# Mutating an antibody against an ArnR1-like winged helix protein

The starting design was an antibody Fv that sat on an ArnR1-like winged helix-turn-helix domain-containing protein from Nitrososphaerota, gripping it mainly with the light chain. Every structure and outcome here was computed, and none has been tested experimentally.

Target: MSKHQYRSEMGIISDILRVVLDCDRHGTIISSISRSANLSHYTAIEKCQKLIDFGLMKSTNDGRTRTFTITEKGIHFFQELQKFLETVQEIKIRY

Starting design: VH: DVQLKQSGSSLVQPSQSLSVTCTVSGFSVSEGQSHWVRQSPGKGLEWLGVIYRDGKTDYNAAFISRLSITKDNSKSQVFFKMNSLQARDTAIYYCARSPRGSKRGGPLYYWGQGTSVTVSS VL: DIQVTQTPSSLSASLGGKVTITCKTSQDIDMFLAWYQHKPGKGPRLLIHYALLPAPGIPSRFSGSGSGRDYSFSISNLEPEDIATYYCLQFYDRNTFGGGTKLEIK

This is the structural model for those sequences.
């Protein structure tokens, strides 16, 4: 039986938002998110749609390509998420 | 550990050209973007241009006629050339890079030590 | 091109105090703004990116805020090592630095 690495849902969301934050105003496409955040294509679509539904991300379509960008609400969320994840890591280290 | 090392300081005569080499270690020049920025005495920082991962460039309009940025991925080097220097071009010239994996954006995260350039009268 | 107006051009403040620097842009830049610290003899140091987010290793006393065309940067609990010139950078379309703010601590 093989092991696989776990990543919490908050960790996955953090990775997705970080990929989108590293882009200019044009954003990035789902295949780049999938590859850079180490997600299956289906999972990347599912998580990105959830982030859009919550107003943390938005997508635009130029007729050929759907691109994803972070919203102002998403930037604020990412900031709080980083603080939370850092706190969790500190507690684990001190165990 | 990412480092940007620039070629040393220059004394340049008016109308001559400036060439600066930026050597990148810690990750490849083929990852992210390479930018050039200068700081003139008494002036602030001034963005000069960028070379993207695919080798395309974009330049500050004020410098486009005399500026050339190129790179060599195999040597992990970025090359800056500016022609027709005048006294007002006396400045410290910096190479800077976007975060790893960035295609088109991101802030300038990594900076070289600077290359002091003096244009003698 | 996107114009960036940074104010003030210089500041003087006391140790332990707080300062605020502003940048205004000629168009909406959707949070594509960064703040840098620049000391003589060193390359610029990224403090805040995407208007709000501290770069790795940046103390919480450095903070950013704003949206649209109006952005602010603050340093609280001023320390001697904060003596520097501070710049904003818009990176929405190409790149434009603000004019800089020289901070002195009295």
């Amino acid at each position: 039986m093989s092991k696989h690495q776990y990543r919490s849902e908050m960790g996955i969301i953090s990775d997705i938002l970080r990929v989108v934050l590293d882009c200019d105003r044009h954003g990035t496409i789902i295949s780049s998110i999938s590859r850079s955040a180490n997600l299956s294509h289906y999972t990347a679509i599912e998580k990105c749609q959830k982030l859009i539904d919550f107003g943390l991300m938005k997508s635009t379509n130029d007729g050929r390509t759907r691109t994803f960008t972070i919203t102002e609400k998403g930037i604020h969320f990412f900031q709080e998420l980083q603080k939370f994840l850092e706190t969790v890591q500190e507690i684990k280290i001190r165990y | 550990d990412v480092q940007l090392k620039q070629s040393g300081s220059s004394l340049v005569q008016p109308s001559q050209s400036l060439s600066v080499t930026c050597t990148v270690s810690g990750f490849s020049v083929s990852e992210g973007q390479s930018h050039w920025v200068r700081q003139s005495p008494g002036k602030g920082l001034e963005w000069l241009g960028v070379i993207y991962r695919d080798g395309k460039t974009d330049y500050n309009a004020a410098f486009i006629s005399r500026l050339s940025i190129t790179k060599d991925n195999s040597k992990s080097q970025v090359f800056f050339k500016m022609n027709s220097l005048q006294a007002r071009d006396t400045a410290i010239y910096y190479c800077a890079r976007s975060p790893r994996g960035s295609k088109r954006g991101g802030p300038l995260y990594y900076w070289g030590q600077g290359t002091s350039v003096t244009v003698s009268s | 091109d996107i114009q960036v107006t940074q104010t003030p051009s210089s500041l003087s403040a006391s140790l332990g105090g707080k300062v605020t620097i502003t940048c205004k842009t000629s168009q909406d830049i959707d949070m594509f703004l960064a703040w840098y610290q620049h000391k003589p003899g060193k390359g610029p140091r990224l403090l805040i990116h995407y208007a709000l987010l501290p770069a790795p290793g940046i103390p919480s006393r450095f903070s950013g805020s704003g949206s649209g065309r109006d952005y602010s940067f603050s340093i609280s609990n001023l320390e001697p090592e904060d003596i520097a010139t501070y710049y904003c950078l818009q990176f929405y379309d190409r790149n434009t630095f603000g004019g800089g703010t020289k901070l002195e601590i009295k």

Numbering runs sequentially along each chain rather than following an antibody scheme. Binder residues are labelled heavy or light, and unlabelled residues are the target's.

In CDR-L2, light Tyr50, Leu52 and Leu53 covered a helical patch made of the target's Leu21, Ile75, His76, Phe78 and Gln79. Light Met31 lay alongside, on Glu72 and Ile75. Light Phe32, Tyr92 and Asp93 met the target loop carrying Asp24 and Arg25, which heavy CDR-H3 only brushed. Each mutant was built on and compared with the baseline, the best design up to that point.

## Heavy p.Gly105Asp + light p.Phe32Trp

The predicted effect of this pair was strongly unfavorable, and the model could not place the mutant reliably. Light Phe32 had rested against Asp24 and Arg25, while heavy Gly105 grazed Asp24. A larger ring may have crowded that loop, or the new carboxylate may have repelled Asp24.

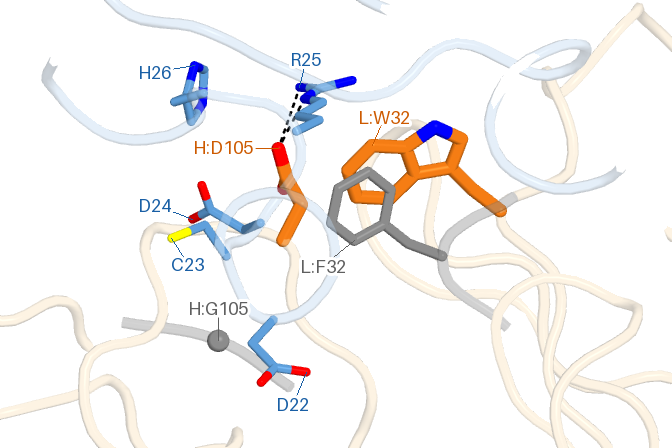
Light p.Phe32Trp and heavy p.Gly105Asp near target Asp22 to His26, with old side chains gray, new ones orange and target residues blue. The close-ups each come from a single predicted structure, whose polar contacts are dashed; the text goes by what most predictions agree on, which may be fewer bonds.

## Heavy p.Ser102His + heavy p.Gly106Val

When these mutations entered the baseline, predicted binding weakened and no dependable pose emerged. Heavy Ser102 had only skimmed Asp22, and heavy Gly106 had no lasting partner, so lost contacts explained little. The added bulk may have reshaped CDR-H3.

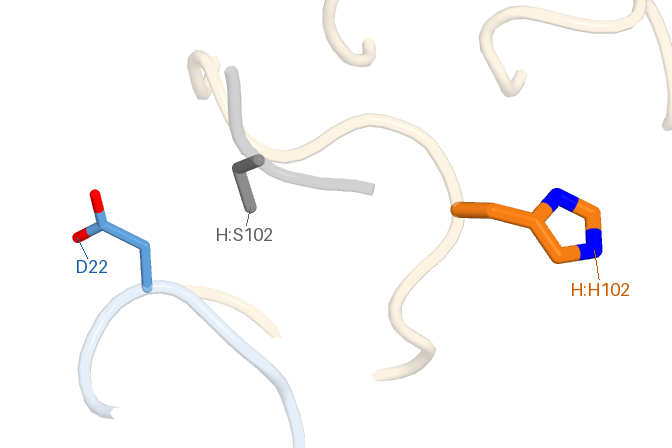
Heavy p.Ser102His beside target Asp22, with the mutant laid onto the baseline pose.

## Light p.Tyr50Ser + light p.Leu53Glu

Per the model, binding fell sharply with this pair, and the docking became uncertain. Both original residues had covered Leu21 and Ile75, with light Leu53 also reaching Phe78 and Gln79. Removing a ring and introducing a charge probably left this greasy patch poorly matched.

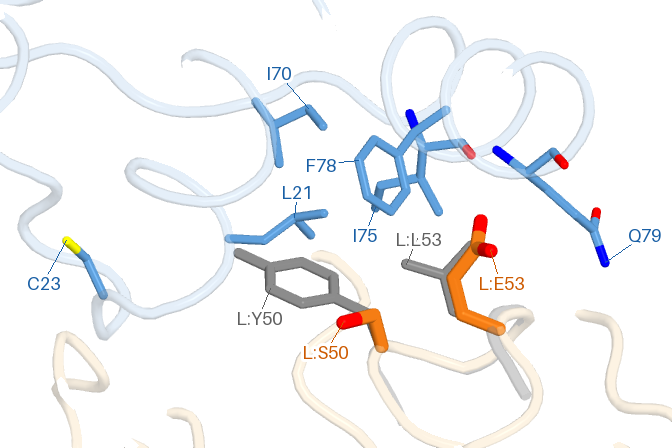
Light p.Tyr50Ser and p.Leu53Glu laid onto the baseline pose, near target Leu21, Ile75, Phe78 and Gln79.

## Light p.Met31Gln + light p.Leu52Thr

This mutant greatly reduced predicted binding and had no settled pose. Light Met31 had leaned on Glu72 and Ile75, and light Leu52 on Ile75 and His76. Both replacements were more polar, which plausibly made them poorer neighbors for Ile75, though their effects could not be separated.

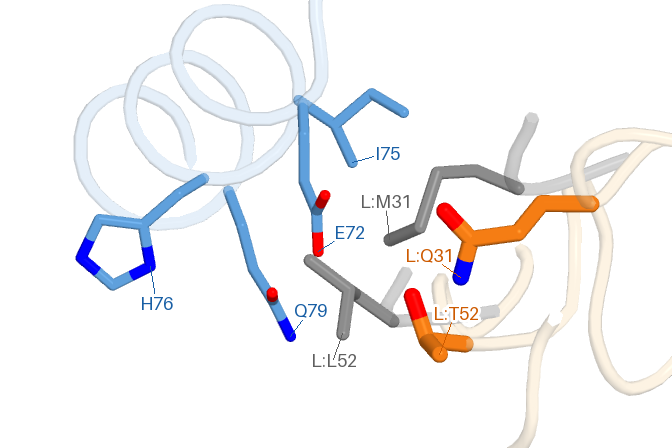
Light p.Met31Gln and p.Leu52Thr with target Glu72, Ile75, His76 and Gln79.

## Heavy p.Gly105Ser + light p.Asp93Pro

The prediction for this pair, in two words, was much worse. Its position on the target was unresolved. Heavy Gly105 had been marginal beside Asp24, but light Asp93 had formed a salt bridge with Arg25. Proline cannot supply that charge and may also have distorted CDR-L3.

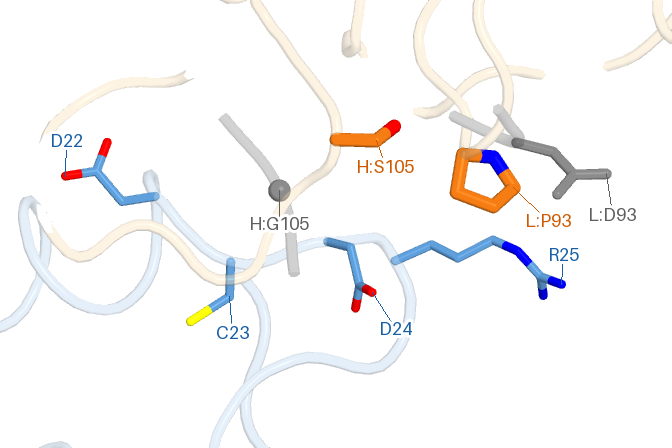
Light p.Asp93Pro and heavy p.Gly105Ser near target Asp22 to Arg25.

## Light p.Met31Phe

Next to the baseline, light p.Met31Phe was predicted to bind worse. The ring met Glu72 and Ile75 just as methionine had, and heavy Pro99 even gained contact with Asp22. The contacts did not explain the decline, though a flexible side chain may simply fit here better than a rigid ring.

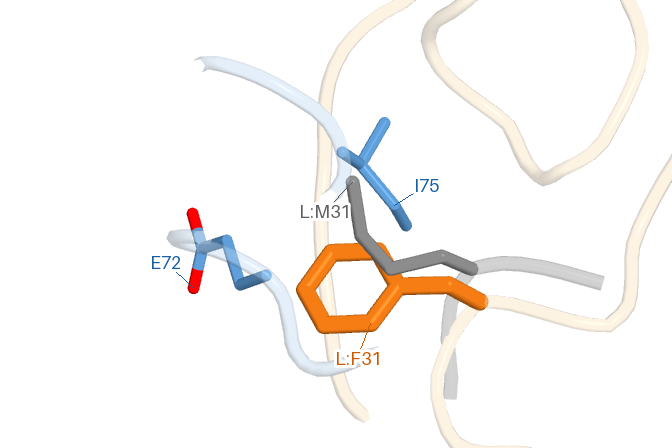
Light p.Met31Phe beside target Glu72 and Ile75.

## Heavy p.Gly105Ala + light p.Tyr92Glu

The computed effect of these mutations was highly unfavorable, leaving no trustworthy pose. Light Tyr92 had lain against Arg25 and hydrogen-bonded to it through its own backbone. Glutamate offered a complementary charge but gave up the broad aromatic face, a possible cause. The added methyl at heavy 105, near Asp24, could not be ruled out.

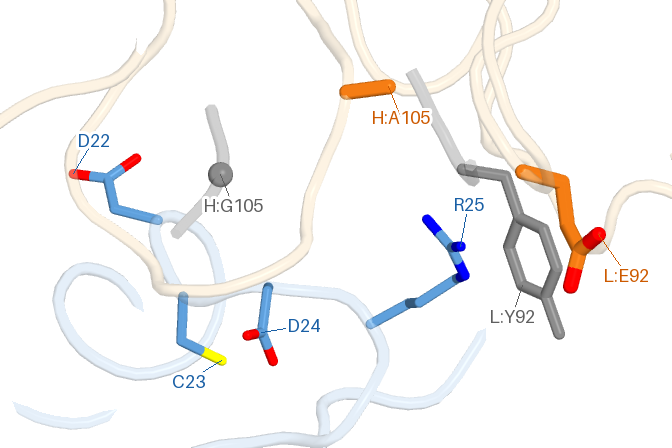
Light p.Tyr92Glu and heavy p.Gly105Ala near target Asp22 to Arg25.

## Heavy p.Gly106Ser + light p.Asp93Phe

With this pair introduced, predicted binding weakened greatly and the model found no convincing placement. Phenylalanine removed the charge that light Asp93 had offered Arg25. Heavy Gly106 had made no steady contact, so any cost there was probably to loop shape.

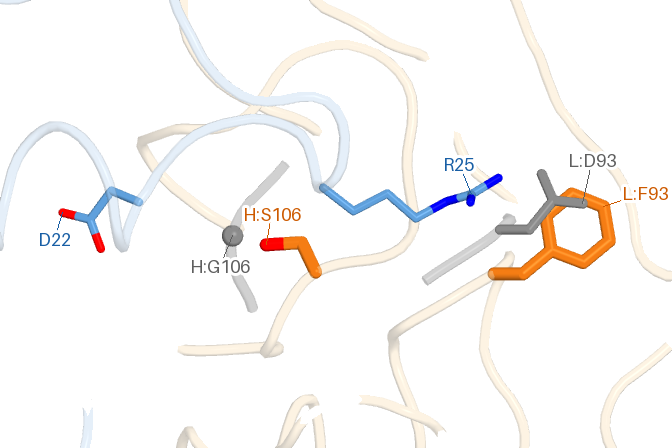
Light p.Asp93Phe and heavy p.Gly106Ser with target Asp22 and Arg25.

## Light p.Leu52Ile

Modelled binding moved upward with light p.Leu52Ile, which became the baseline. Isoleucine kept leucine's contacts with Ile75 and His76 and its backbone hydrogen bond to Gln79, and now nestled against Gln79 as well. Light Met31 also reached His76. Moving the side chain's branch point apparently improved the fit along this helix, even though light Asp30 now sat near the like-charged Glu72.

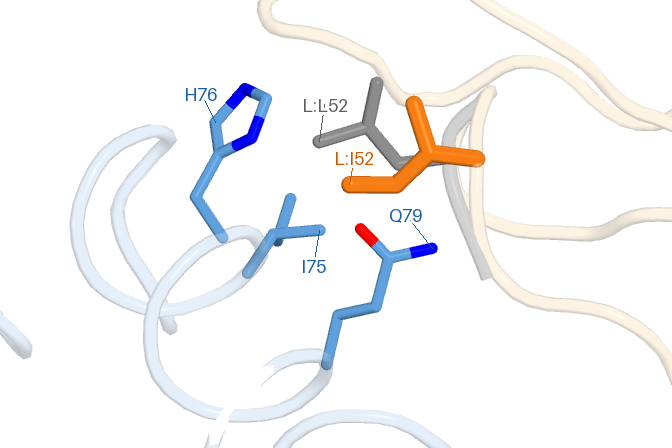
Light p.Leu52Ile against target Ile75, His76 and Gln79.

## Heavy p.Pro99Lys + light p.Asp30Glu

This mutant improved predicted binding, and both mutations were carried forward. Heavy Pro99 had scarcely reached Asp22, whereas lysine lay against it and formed a salt bridge. At light 30, the close approach of like charges with Glu72 gave way to glancing contacts with Lys58, Glu72 and Ile75. The new ion pair, the eased repulsion or both could have helped.

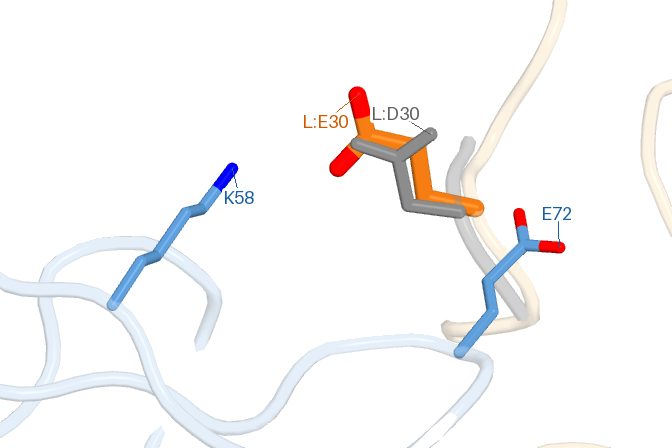
Light p.Asp30Glu between target Lys58 and Glu72.

## Light p.Phe32Tyr + light p.Ile52Pro

In a word, the prediction for this pair was neutral, so the baseline stayed. Light Tyr32 kept the ring's contacts with Asp24 and Arg25. Light Pro52 still met Ile75 and Gln79 but lost His76 and the hydrogen bond, consistent with proline lacking a backbone NH. Meanwhile, heavy Lys103 touched His26 and bonded backbone to backbone with Gly27, and heavy Pro107 met Asp22. These gains may have offset the losses.

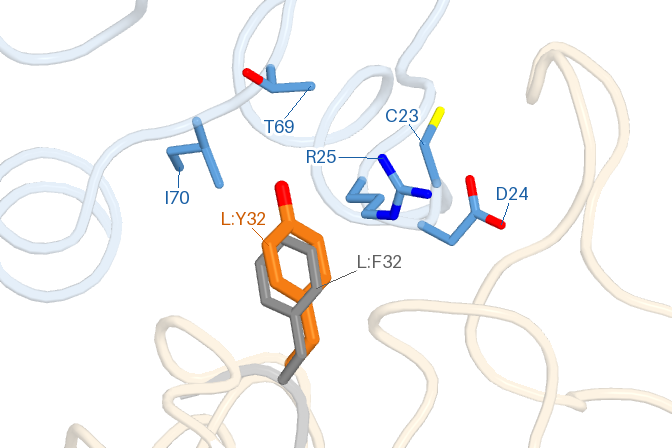
Light p.Phe32Tyr near target Cys23, Asp24 and Arg25.

## Light p.Leu53Lys + light p.Phe91Ser

Against the baseline, this mutant was predicted to bind far worse, with no reliable docking. Light Phe91 had only brushed Cys23 and Asp24, though its ring may have supported nearby loops. Light Leu53 had sat among Leu21, Ile75, Phe78 and Gln79. Both charges had now fared badly there, suggesting a hydrophobic preference, although neither was tried alone.

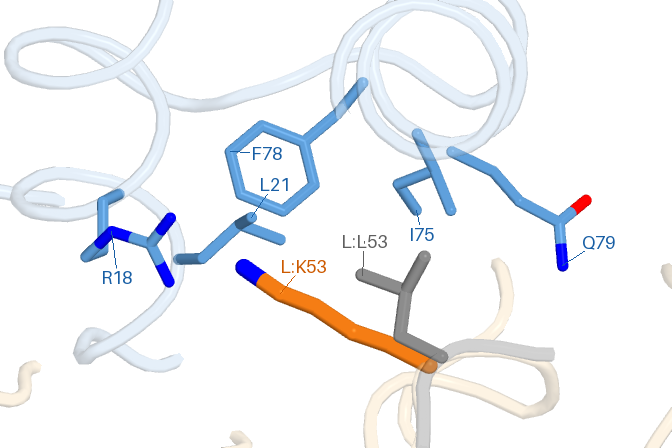
Light p.Leu53Lys laid onto the baseline pose, near target Leu21, Ile75, Phe78 and Gln79.

## Heavy p.Gly105Tyr + heavy p.Pro107Val

The predicted effect of this pair was favorable, and it became the baseline. Heavy Tyr105 kept the backbone hydrogen bond to Asp24 that glycine had by then acquired, while heavy Val107 lost proline's faint contact with Leu21. The gains came from their neighbors. Heavy Ser102 bonded backbone to backbone with Asp22, and the backbones of heavy Lys103 and Arg104 bonded to Asp24. Together, the mutations seem to have settled CDR-H3 around this acidic stretch.

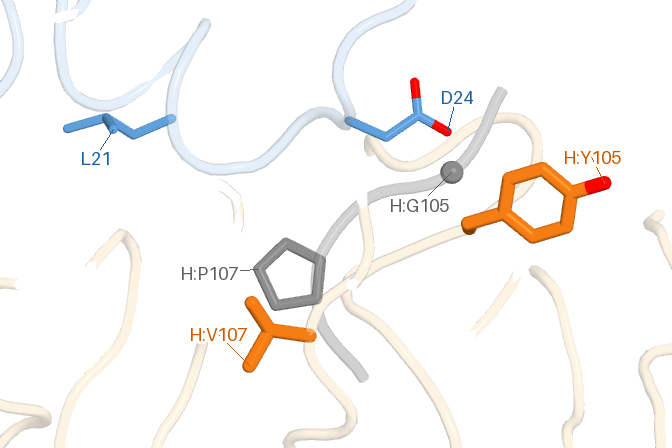
Heavy p.Gly105Tyr and p.Pro107Val with target Leu21 and Asp24.

## Heavy p.Ser102Val + light p.Ile52Val

When these two valines were introduced, predicted binding was essentially unchanged, and neither was kept. Heavy Val102 traded the backbone bond with Asp22 for contact with Cys23 and Asp24. The shorter light Val52 held on to Gln79 but no longer reached Ile75 or His76. A salt bridge that light Glu30 made with Lys58 in the baseline also vanished. The new packing may have compensated.

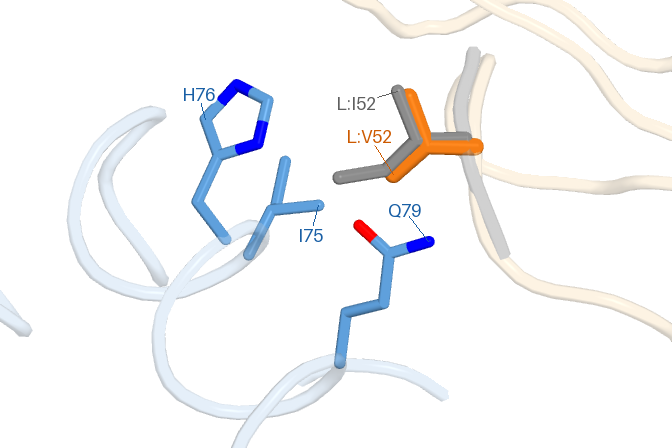
Light p.Ile52Val near target Ile75, His76 and Gln79.

## Light p.Asp28Glu + light p.Tyr50Arg

According to the model, this pair moved binding neither up nor down, and the baseline stood. In that baseline, light Tyr50 covered Leu21 and Ile75 and hydrogen-bonded to the backbones of Leu21 and Cys23. Arginine, also long and able to donate hydrogen bonds, retained the Leu21 bond and the Ile75 contact.

Light Glu28 avoided aspartate's close approach to Glu72, and light Asp93, whose hold on Arg25 had loosened, regained its salt bridge. Those changes may have balanced the lost backbone bonds from heavy Ser102, Lys103 and Tyr105.

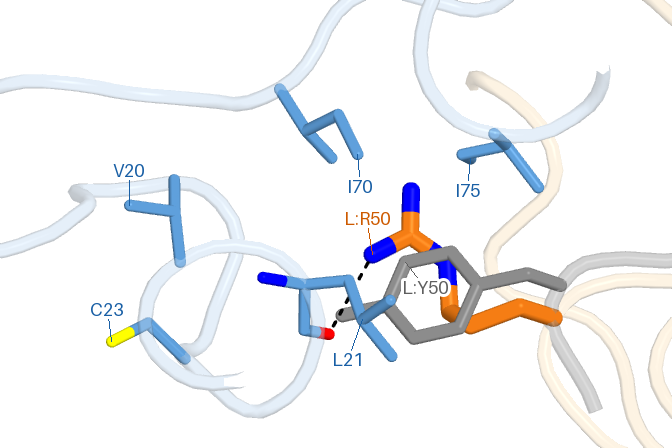
Light p.Tyr50Arg near target Leu21, Cys23 and Ile75.

## Light p.Glu30Ser

Light p.Glu30Ser did essentially nothing to predicted binding and was not adopted. Serine gave up the salt bridge with Lys58 and only grazed Glu72. Because this mutation came alone, it suggested that the bridge contributed little.

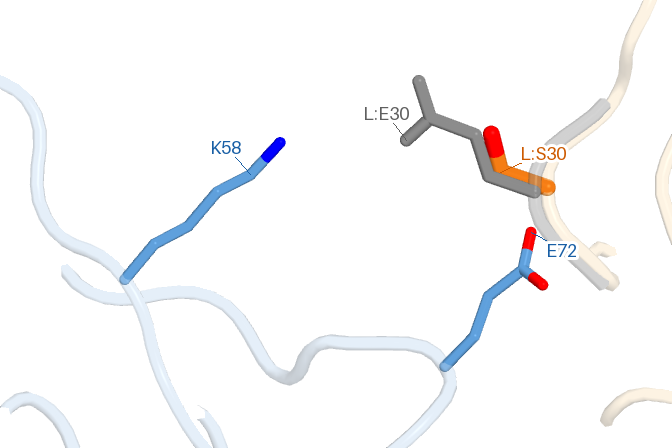
Light p.Glu30Ser with target Lys58 and Glu72.

## Light p.Tyr50Thr + light p.Asp93Glu

Summed up briefly, this mutant's prediction was far worse, and it was dropped. Light Thr50 still touched Leu21 and Ile75 but lost tyrosine's hydrogen bonds to the target backbone. Heavy Ser102 and Lys103 lost their bonds to Asp22 and Asp24 too. Light Glu93 turned a faint contact with Arg25 into a salt bridge, which did not rescue the pair. Taken with the serine and arginine mutants, this suggested that light 50 needs reach.

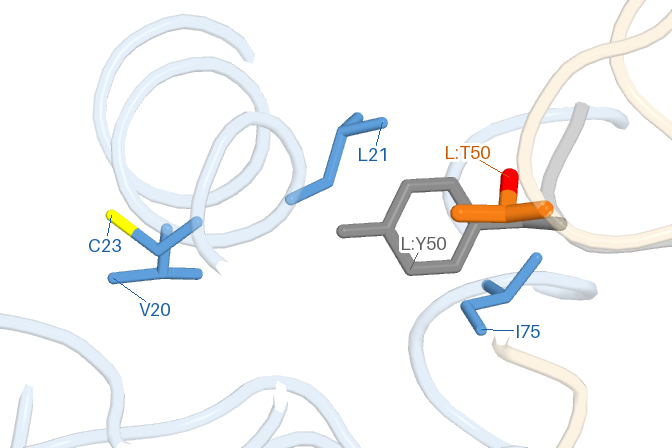
Light p.Tyr50Thr near target Val20, Leu21, Cys23 and Ile75.

## The final design

The best design combined heavy p.Pro99Lys + p.Gly105Tyr + p.Pro107Val with light p.Asp30Glu + p.Leu52Ile. It was predicted to bind far better than the start, with a confidently modelled interface.

Final design: VH: DVQLKQSGSSLVQPSQSLSVTCTVSGFSVSEGQSHWVRQSPGKGLEWLGVIYRDGKTDYNAAFISRLSITKDNSKSQVFFKMNSLQARDTAIYYCARSKRGSKRYGVLYYWGQGTSVTVSS VL: DIQVTQTPSSLSASLGGKVTITCKTSQDIEMFLAWYQHKPGKGPRLLIHYAILPAPGIPSRFSGSGSGRDYSFSISNLEPEDIATYYCLQFYDRNTFGGGTKLEIK

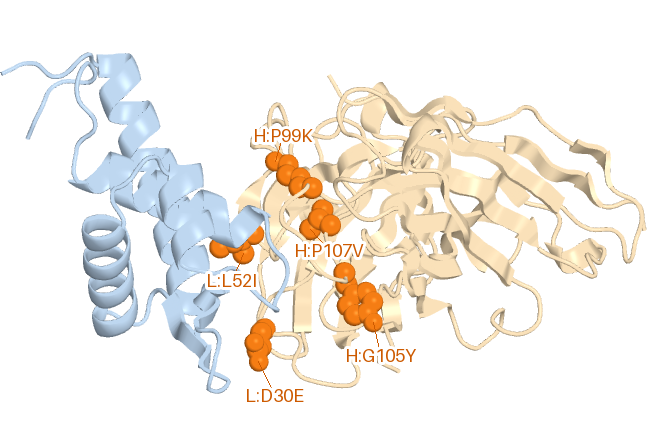
The final complex, with the target pale blue, the binder pale orange and side chains that differ from the start as orange spheres.

## What this target wants

On the helical patch around Leu21 and Ile75, the predictions favored leucine at light 53, isoleucine over leucine at light 52, and methionine over phenylalanine at light 31. Valine and proline at light 52 were tolerated in paired mutants. Light 50 appeared to need a long hydrogen-bond donor, such as tyrosine or arginine, that could reach the backbone of Leu21.

Along Asp22 to Arg25, they favored lysine at heavy 99 facing Asp22, and a CDR-H3 whose backbone bonded to Asp22 and Asp24, as it did with heavy Tyr105 and Val107. Phenylalanine or tyrosine at light 32 and tyrosine at light 92 suited Arg25. Light Asp93 looked safest left alone, while light 30 did equally well with glutamate or serine.

The predictions argued against charge at light 53, short side chains at light 50, more polar residues at light 31 and 52 together, and tryptophan at light 32, though all of these warnings came from paired mutations. They also gave little reason to chase salt bridges at the expense of close packing and backbone hydrogen bonds.